Researcher: The target is a DUF3427 domain-containing protein from Micrococcaceae.

Target sequence: MVNGVVPFDPTNTTALLVTLEKSEKHFSPATMYKDYAISTDEFAWDSQSATTPESPTGQLFQHHEERGRRIVLFARQHRENALGPEPYMCLGTVKYISHEGSKPMHIRWSLDRPMPASMFQIAKIAS

Starting binder: MDIKEVLSEKVSYVADRFSKEEFSEFLEKALYVYFESDNGELTEELLEELNKQFEEFLKEKEEQ

This is the structural model for those sequences.
């Protein structure tokens, strides 16, 4: 799984698995996710392309905190490099701030603890 | 020493070598342990539990 939303309903937890730089091999504008760090403690993330704010998944994202749903963010720079698949870094729990749009939703997450500076340099808008 | 670092290492190892379904199985167990670590007094036991679950997962999948 390269990028994904992995729900674990019995433990009321969702993992977000993010690859920051997408492979060019299978690029599609309609399905491309835009994921990046806004600051050391805020992260922009696109939902799956089918998710609407009114869907059960979209509602869960918006109301996860009051429902006790824990959301954990894992991020990596690339899917793979010359040595093979790149590792994920766990950035910990996040909380919903806001969204824009639908199919996909463009969500802003706050990180409960700031990401390491080295990850922020990788995850901020590329320069 | 940080449980997030250990979690990152184990999750990455499994993500690289196993199917999506197998990875989900491991990730669920690993996150359960991670969320039990919110109190520092329990960290060493929970790190050992995470390592145990990782080793058991690998052994189980090698037998398949």
């Amino acid at each position: 799984m390269v990028n994904g939303v992995v729900p674990f309903d019995p433990t009321n937890t969702t993992a977000l698995l993010v690859t920051l730089e997408k492979s060019e091999k299978h690029f599609s504008p309609a399905t491309m996710y835009k994921d990046y760090a806004i600051s050391t403690d805020e992260f922009a993330w696109d939902s799956q392309s089918a998710t609407t704010p009114e869907s059960p998944t979209g509602q869960l994202f918006q109301h996860h905190e009051e429902r006790g749903r824990r959301i954990v963010l894992f991020a990596r720079q690339h899917r793979e490099n010359a040595l093979g698949p790149e590792p994920y870094m766990c950035l910990g729990t996040v909380k919903y701030i806001s969204h824009e749009g639908s199919k996909p939703m463009h969500i802003r997450w706050s990180l409960d603890r700031p990401m390491p500076a080295s990850m922020f340099q990788i995850a901020k808008i590329a320069s | 020493m940080d449980i997030k670092e250990v979690l990152s290492e184990k999750v990455s190892y499994v993500a690289d070598r196993f199917s999506k379904e197998e990875f989900s199985e491991f990730l669920e167990k690993a996150l359960y342990v991670y969320f039990e670590s919110d109190n520092g007094e329990l960290t060493e036991e929970l790190l050992e539990e995470l390592n145990k679950q990782f080793e058991e997962f690998l052994k189980e999948k090698e037998e398949q």

Modeller: All structures and binding outcomes here are computed predictions, not experimental measurements.

Researcher: What happens with K4F, E22Q and L46Q, one in each binder helix?

Modeller: Together they are expected to hurt, so the start remains the working design. Binder K4 rests on target C90, whereas phenylalanine lies against target G92 and R113. Binder Y34 gains a hydrogen bond to the target's T93 backbone, while binder F35 loses touch with that residue. Positions 22 and 46 stay off the interface, and no single replacement can be blamed.

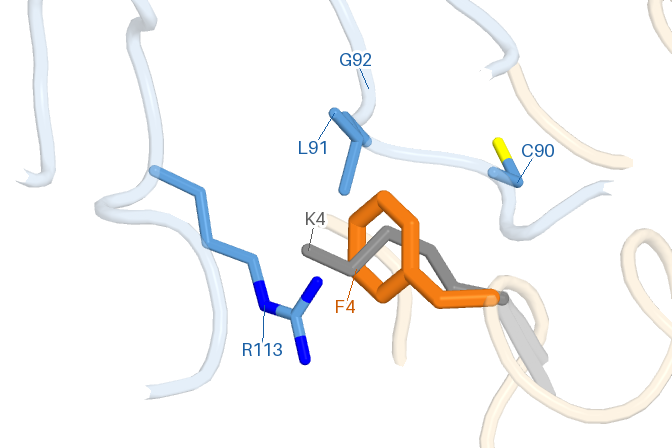
K4F near target C90, L91, G92 and R113, with the old side chain gray, the new orange and target residues blue. Throughout, dashed lines are the polar contacts of just the one model drawn; the text goes by what most predictions agree on, which may be fewer bonds.

Researcher: And L27I, in the second helix?

Modeller: It is predicted to weaken binding greatly. Leucine bridges F8 and F74 on the target's strands, but isoleucine reaches only F8. Binder L31 also loses target F74, and binder L7 loses target C90. Despite new contacts elsewhere, branching nearer the backbone seems to unsettle this hydrophobic cluster.

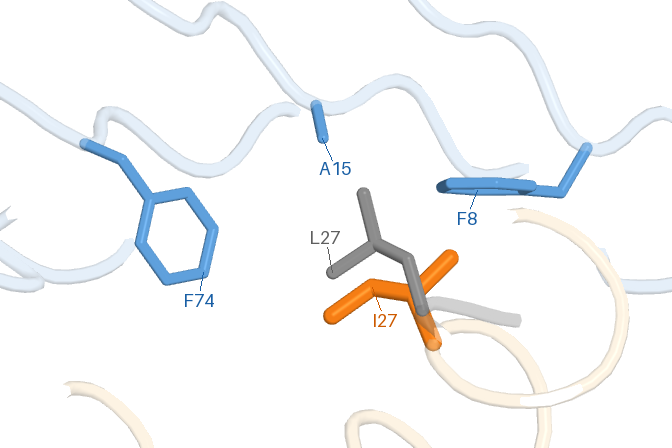
L27I beside target F8, A15 and F74.

Researcher: What about D16A, in the first helix?

Modeller: Computed binding goes up, and A16 enters the working design. Both side chains touch P85 in a target loop, so the contacts alone don't explain the gain. Alanine favors helices and may spare the cost of holding a charge against a nonpolar ring.

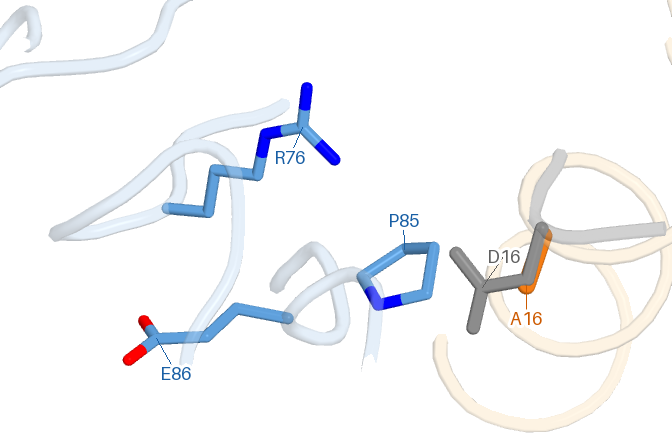
D16A near target R76, P85 and E86.

Researcher: What does E22Q do alone?

Modeller: Predicted binding is essentially unchanged, and E22 stays. Neither side chain settles against the target, which suggests this charge matters little.

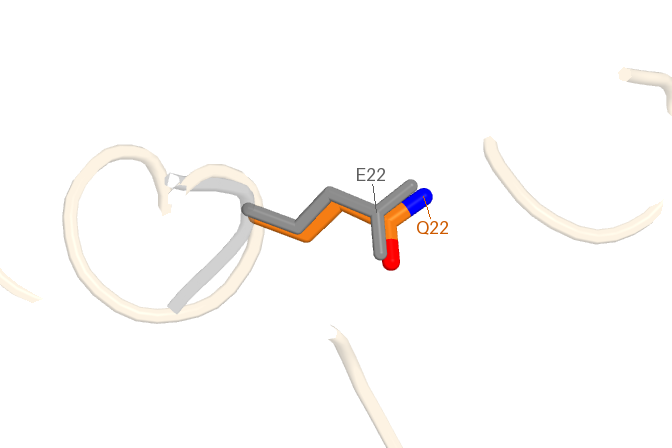
E22Q, with no target residue close enough to draw.

Researcher: How about S8A, F23K and the loop replacement E41D?

Modeller: Computed binding holds level, so none is kept. Binder S8 hydrogen-bonds to the target's C90 backbone; alanine cannot, but nestles against target M89 and C90. Lysine retains the phenylalanine's contact with target L17, and the new aspartate grazes target R113. The serine's bond looks dispensable, at least in this combination.

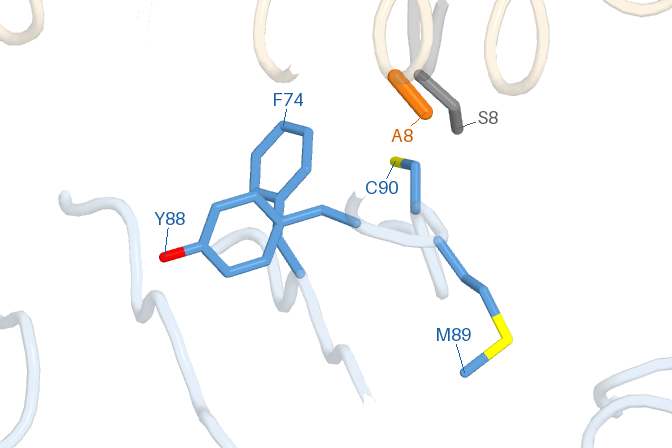
S8A beside target F74, Y88, M89 and C90.

Researcher: And L7Q, in the first helix?

Modeller: This variant is expected to be a much weaker binder. Leucine sits against target F74 and C90, while with glutamine the binder cannot be placed reliably. A polar amide probably suits that greasy patch poorly.

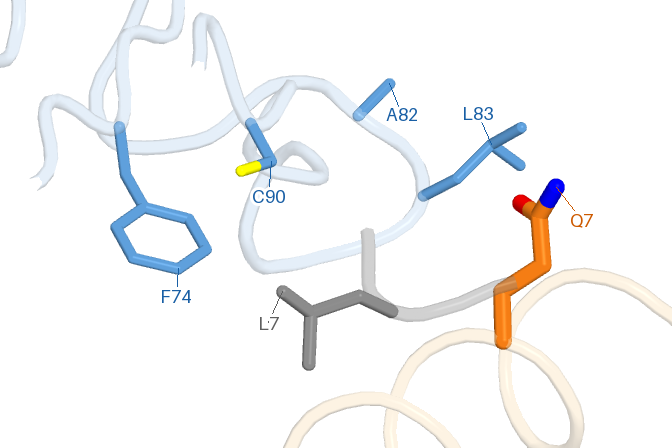
L7Q laid onto the earlier design's pose, near target F74, A82, L83 and C90.

Researcher: What if position 8 takes glutamate, S8E?

Modeller: Computed binding drops sharply. The contact with target M89 and a hydrogen bond to the target's C90 backbone both persist, but binder L7 loses C90. Since alanine is tolerated in the earlier combination, glutamate's length or charge is the likely problem.

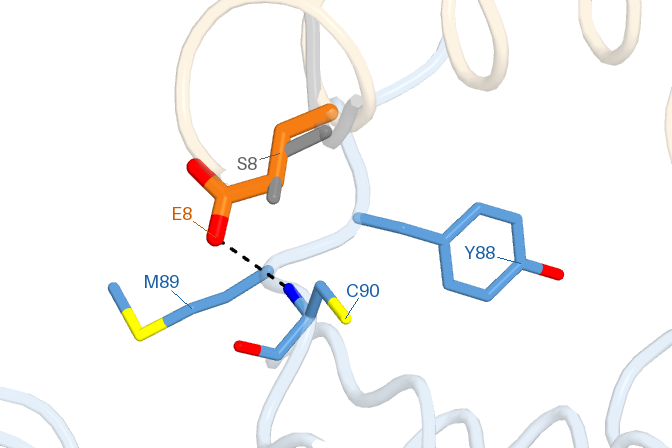
S8E against target Y88, M89 and C90.

Researcher: How does L7A fare?

Modeller: It is expected to hurt badly, leaving the binding arrangement uncertain. Alanine is nonpolar but probably too short to replace leucine against target F74 and C90. Taken with L7Q, this suggests the site needs both bulk and hydrophobicity.

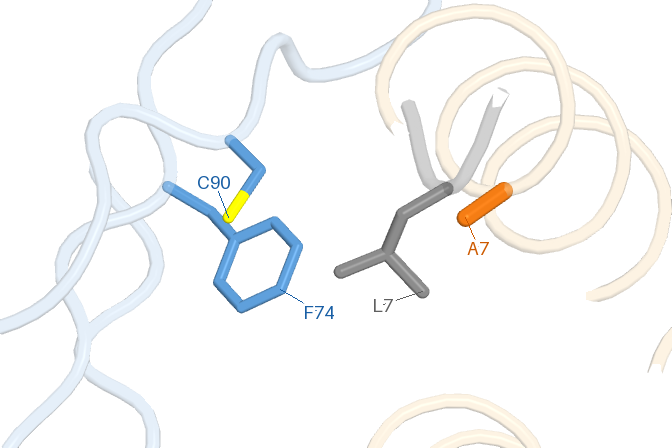
L7A near target F74 and C90.

Researcher: And F23A, in the second helix?

Modeller: It is expected to make little difference, and F23 stays. Alanine gives up the ring's contact with target L17, so that contact apparently contributes little.

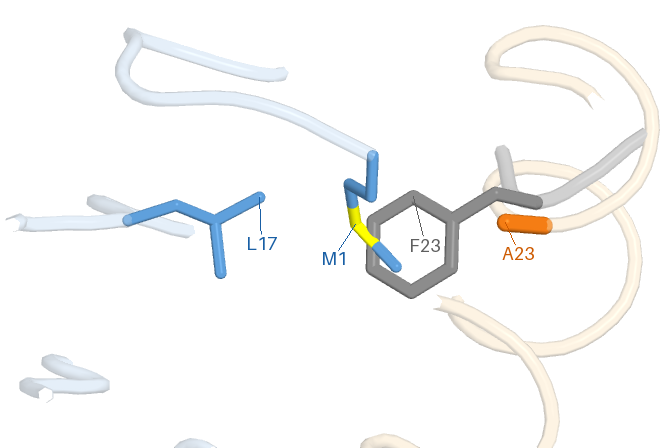
F23A near target M1 and L17.

Researcher: What about S12M, K20Y and S24W together?

Modeller: They are predicted to weaken binding severely. Originally, binder S12 touches target P87 and hydrogen-bonds to the target's Y88 backbone, binder K20 meets target M1, and binder S24 brushes target V6 and F8. The variant has no dependable placement. The larger side chains may crowd the interface, but their effects can't be separated.

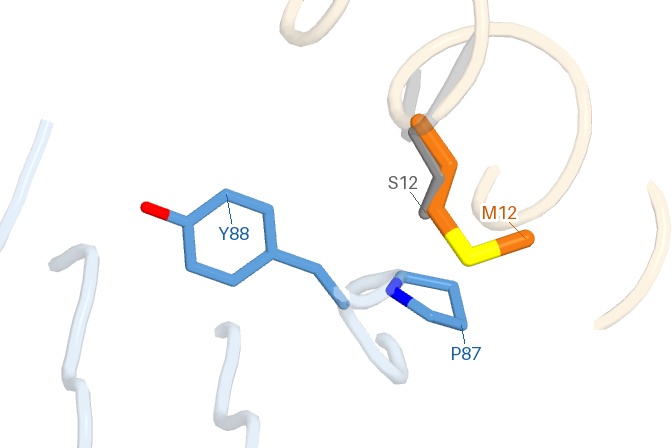
S12M laid onto the earlier design's pose, beside target P87 and Y88.

Researcher: What does Y32E do in the second helix?

Modeller: It is predicted to strengthen binding and joins the working design. Tyrosine only skims T11 in a target loop, whereas glutamate settles against it. Binder Y34 also gains hydrogen bonds to target T93, which binder F35 no longer touches. A flexible, polar side chain may fit better beside this threonine.

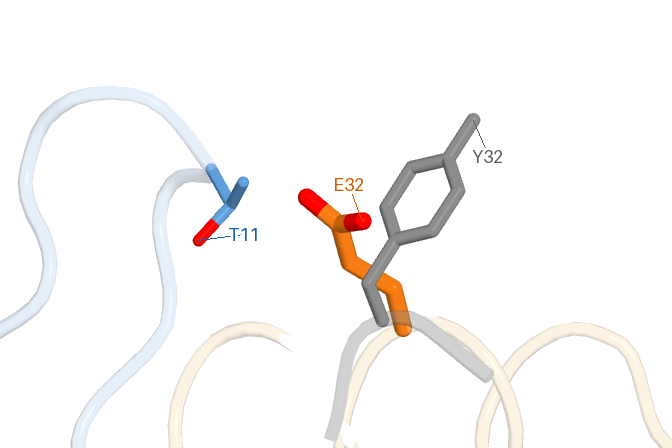
Y32E beside target T11.

Researcher: How about K4Y, S24N and E44K?

Modeller: Computed binding hardly moves, and none is adopted. Tyrosine trades the lysine's contacts with target C90 and L91 for target G92 and R113. Asparagine rests more fully on target V6, and position 44 stays away from the target. Binder F35 gains target T13 and T93 as binder Y34 loses its hydrogen bonds, so the changes may cancel.

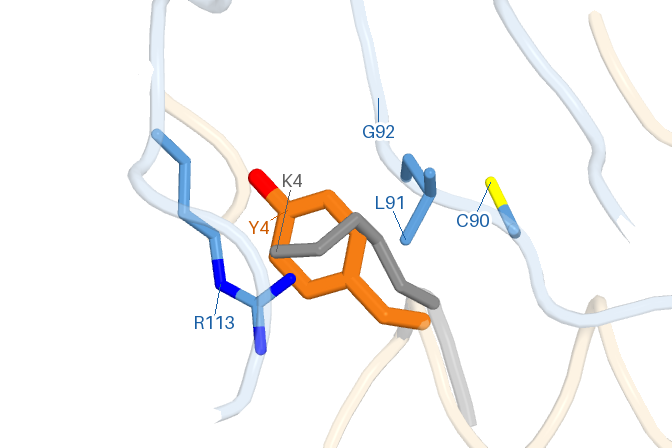
K4Y among target C90, L91, G92 and R113.

Researcher: And K4Y and S24N with the loop replacement L42M?

Modeller: Predicted binding is again level, so the working design stands. Positions 4 and 24 shift as before, and target T93 again exchanges binder Y34 for F35. Neither leucine nor methionine at 42 engages the target.

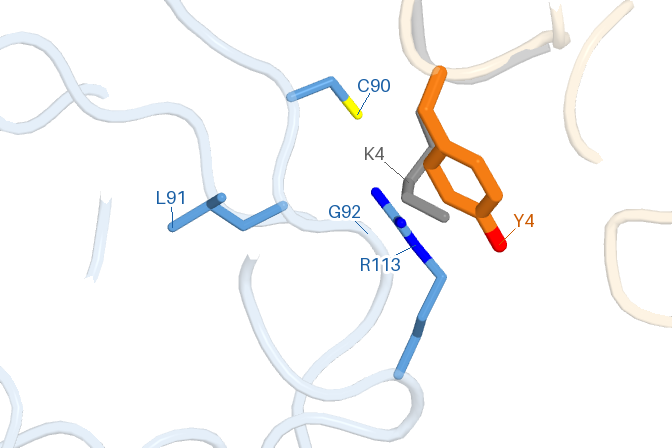
K4Y in this variant, with target C90, L91, G92 and R113.

Researcher: What happens with A16L, L27I and E28D?

Modeller: Computed binding falls steeply, and the binder's position becomes unreliable. In the working design, A16 meets target P85, L27 spans target F8 and F74, and E28 touches target F8 while hydrogen-bonding to target T11. L27I could suffice to explain this, given its earlier result, so the other two can't be judged.

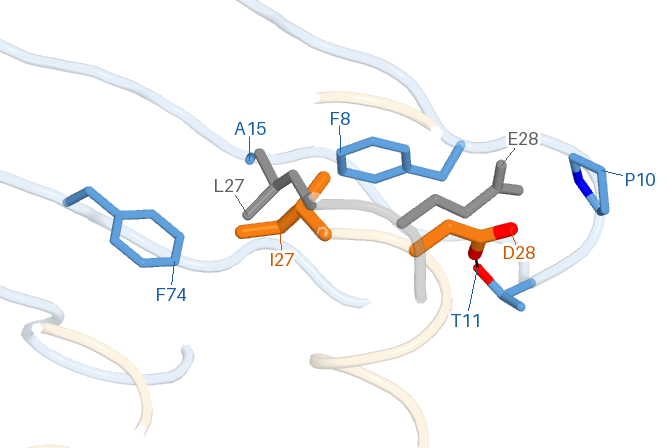
E28D and L27I near target F8, P10, T11, A15 and F74.

Researcher: What about K4Y with Y34F and the loop replacement D38K?

Modeller: This variant is expected to be a stronger binder, and all three are carried forward. Y4 again moves to target G92 and R113. Without its hydroxyl, position 34 gives up its hydrogen bonds to target T93; it also leaves target V72 and just brushes G92. Binder F35 gains target T13 and T93, while position 38 stays off the interface. Similar shifts accompany the neutral K4Y variants, so the contacts don't explain the gain, and no replacement earns sole credit.

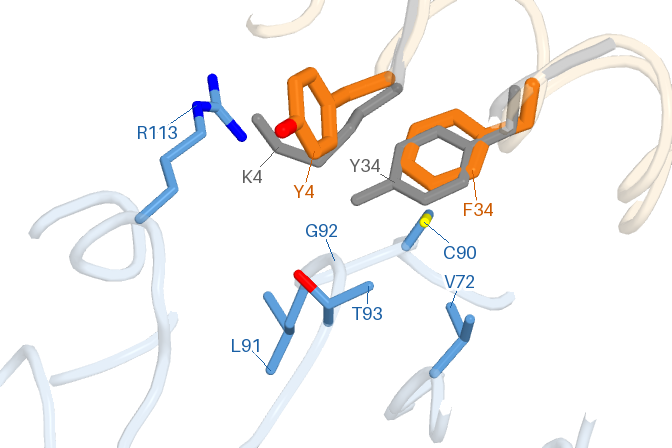
K4Y and Y34F with target V72, C90, L91, G92, T93 and R113.

Researcher: And E28Q, E32D and F35L, all in the second helix?

Modeller: They are expected to neither help nor hurt, and aren't kept. Q28 still touches target F8, and D32 target T11. Leucine keeps the phenylalanine's contacts with target T13, R70 and V72, loses T93, and hydrogen-bonds to R70 through its own backbone. An aromatic ring seems optional at 35 in this combination.

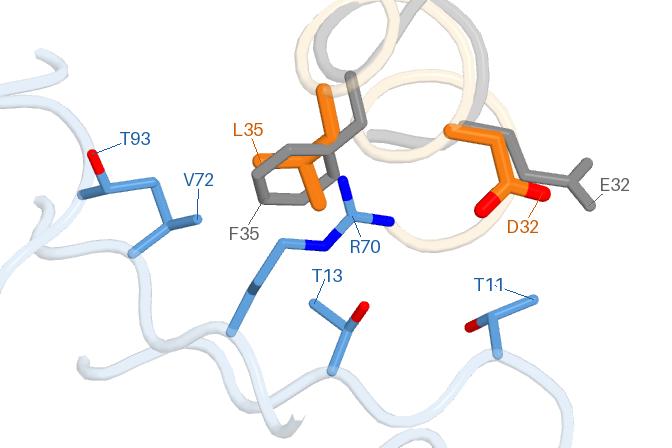
F35L and E32D near target T11, T13, R70, V72 and T93.

Researcher: What does E28I do?

Modeller: Predicted binding stays about the same, so E28 remains. Isoleucine keeps target F8 and adds target T11 and T13, while binder F35 loses target T93. Extra nonpolar contact here brings no evident net benefit.

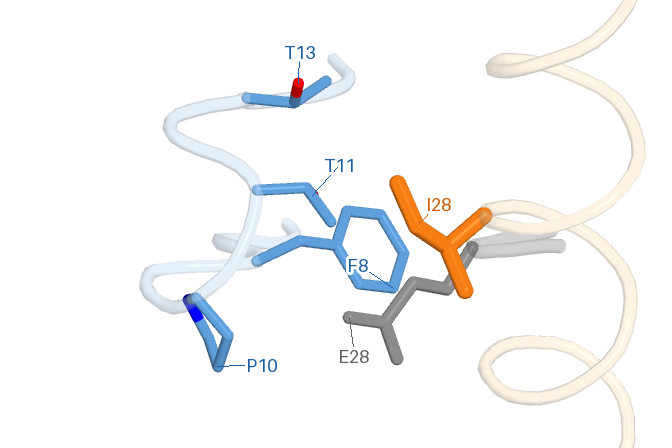
E28I beside target F8, P10, T11 and T13.

Researcher: Which design comes out best overall?

Modeller: The one carrying K4Y, D16A, Y32E, Y34F and D38K. It is expected to be a much stronger binder than the start, with a confidently modelled interface that includes a salt bridge from binder D2 to target R113.

Final binder: MDIYEVLSEKVSYVAARFSKEEFSEFLEKALEVFFESKNGELTEELLEELNKQFEEFLKEKEEQ

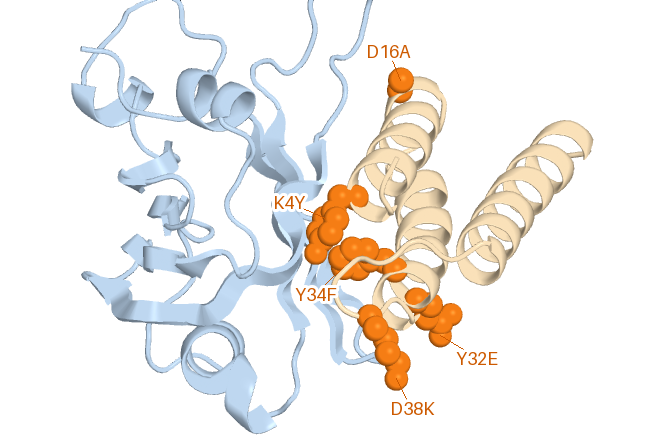
The final complex, with the target pale blue, the binder pale orange and side chains that differ from the start as orange spheres.

Researcher: What does this target want from a binder?

Modeller: The predictions favor two helices covering the target's F8, V72, F74 and C90 with well-fitting hydrophobic side chains. Binder leucines 7 and 27 appear central, flanked by V11 and L31, which are never varied. Position 35 seems to accept phenylalanine or leucine.

Around that core, they favor a small residue at binder position 8, alanine at 16 against target P85, and glutamate at 32 beside target T11. Y4, F34 and K38 are supported only as a set, while positions 22, 23 and 28 look tolerant. They argue against shrinking position 7 or making it polar, isoleucine at 27, glutamate at 8, and enlarging 12, 20 and 24 together.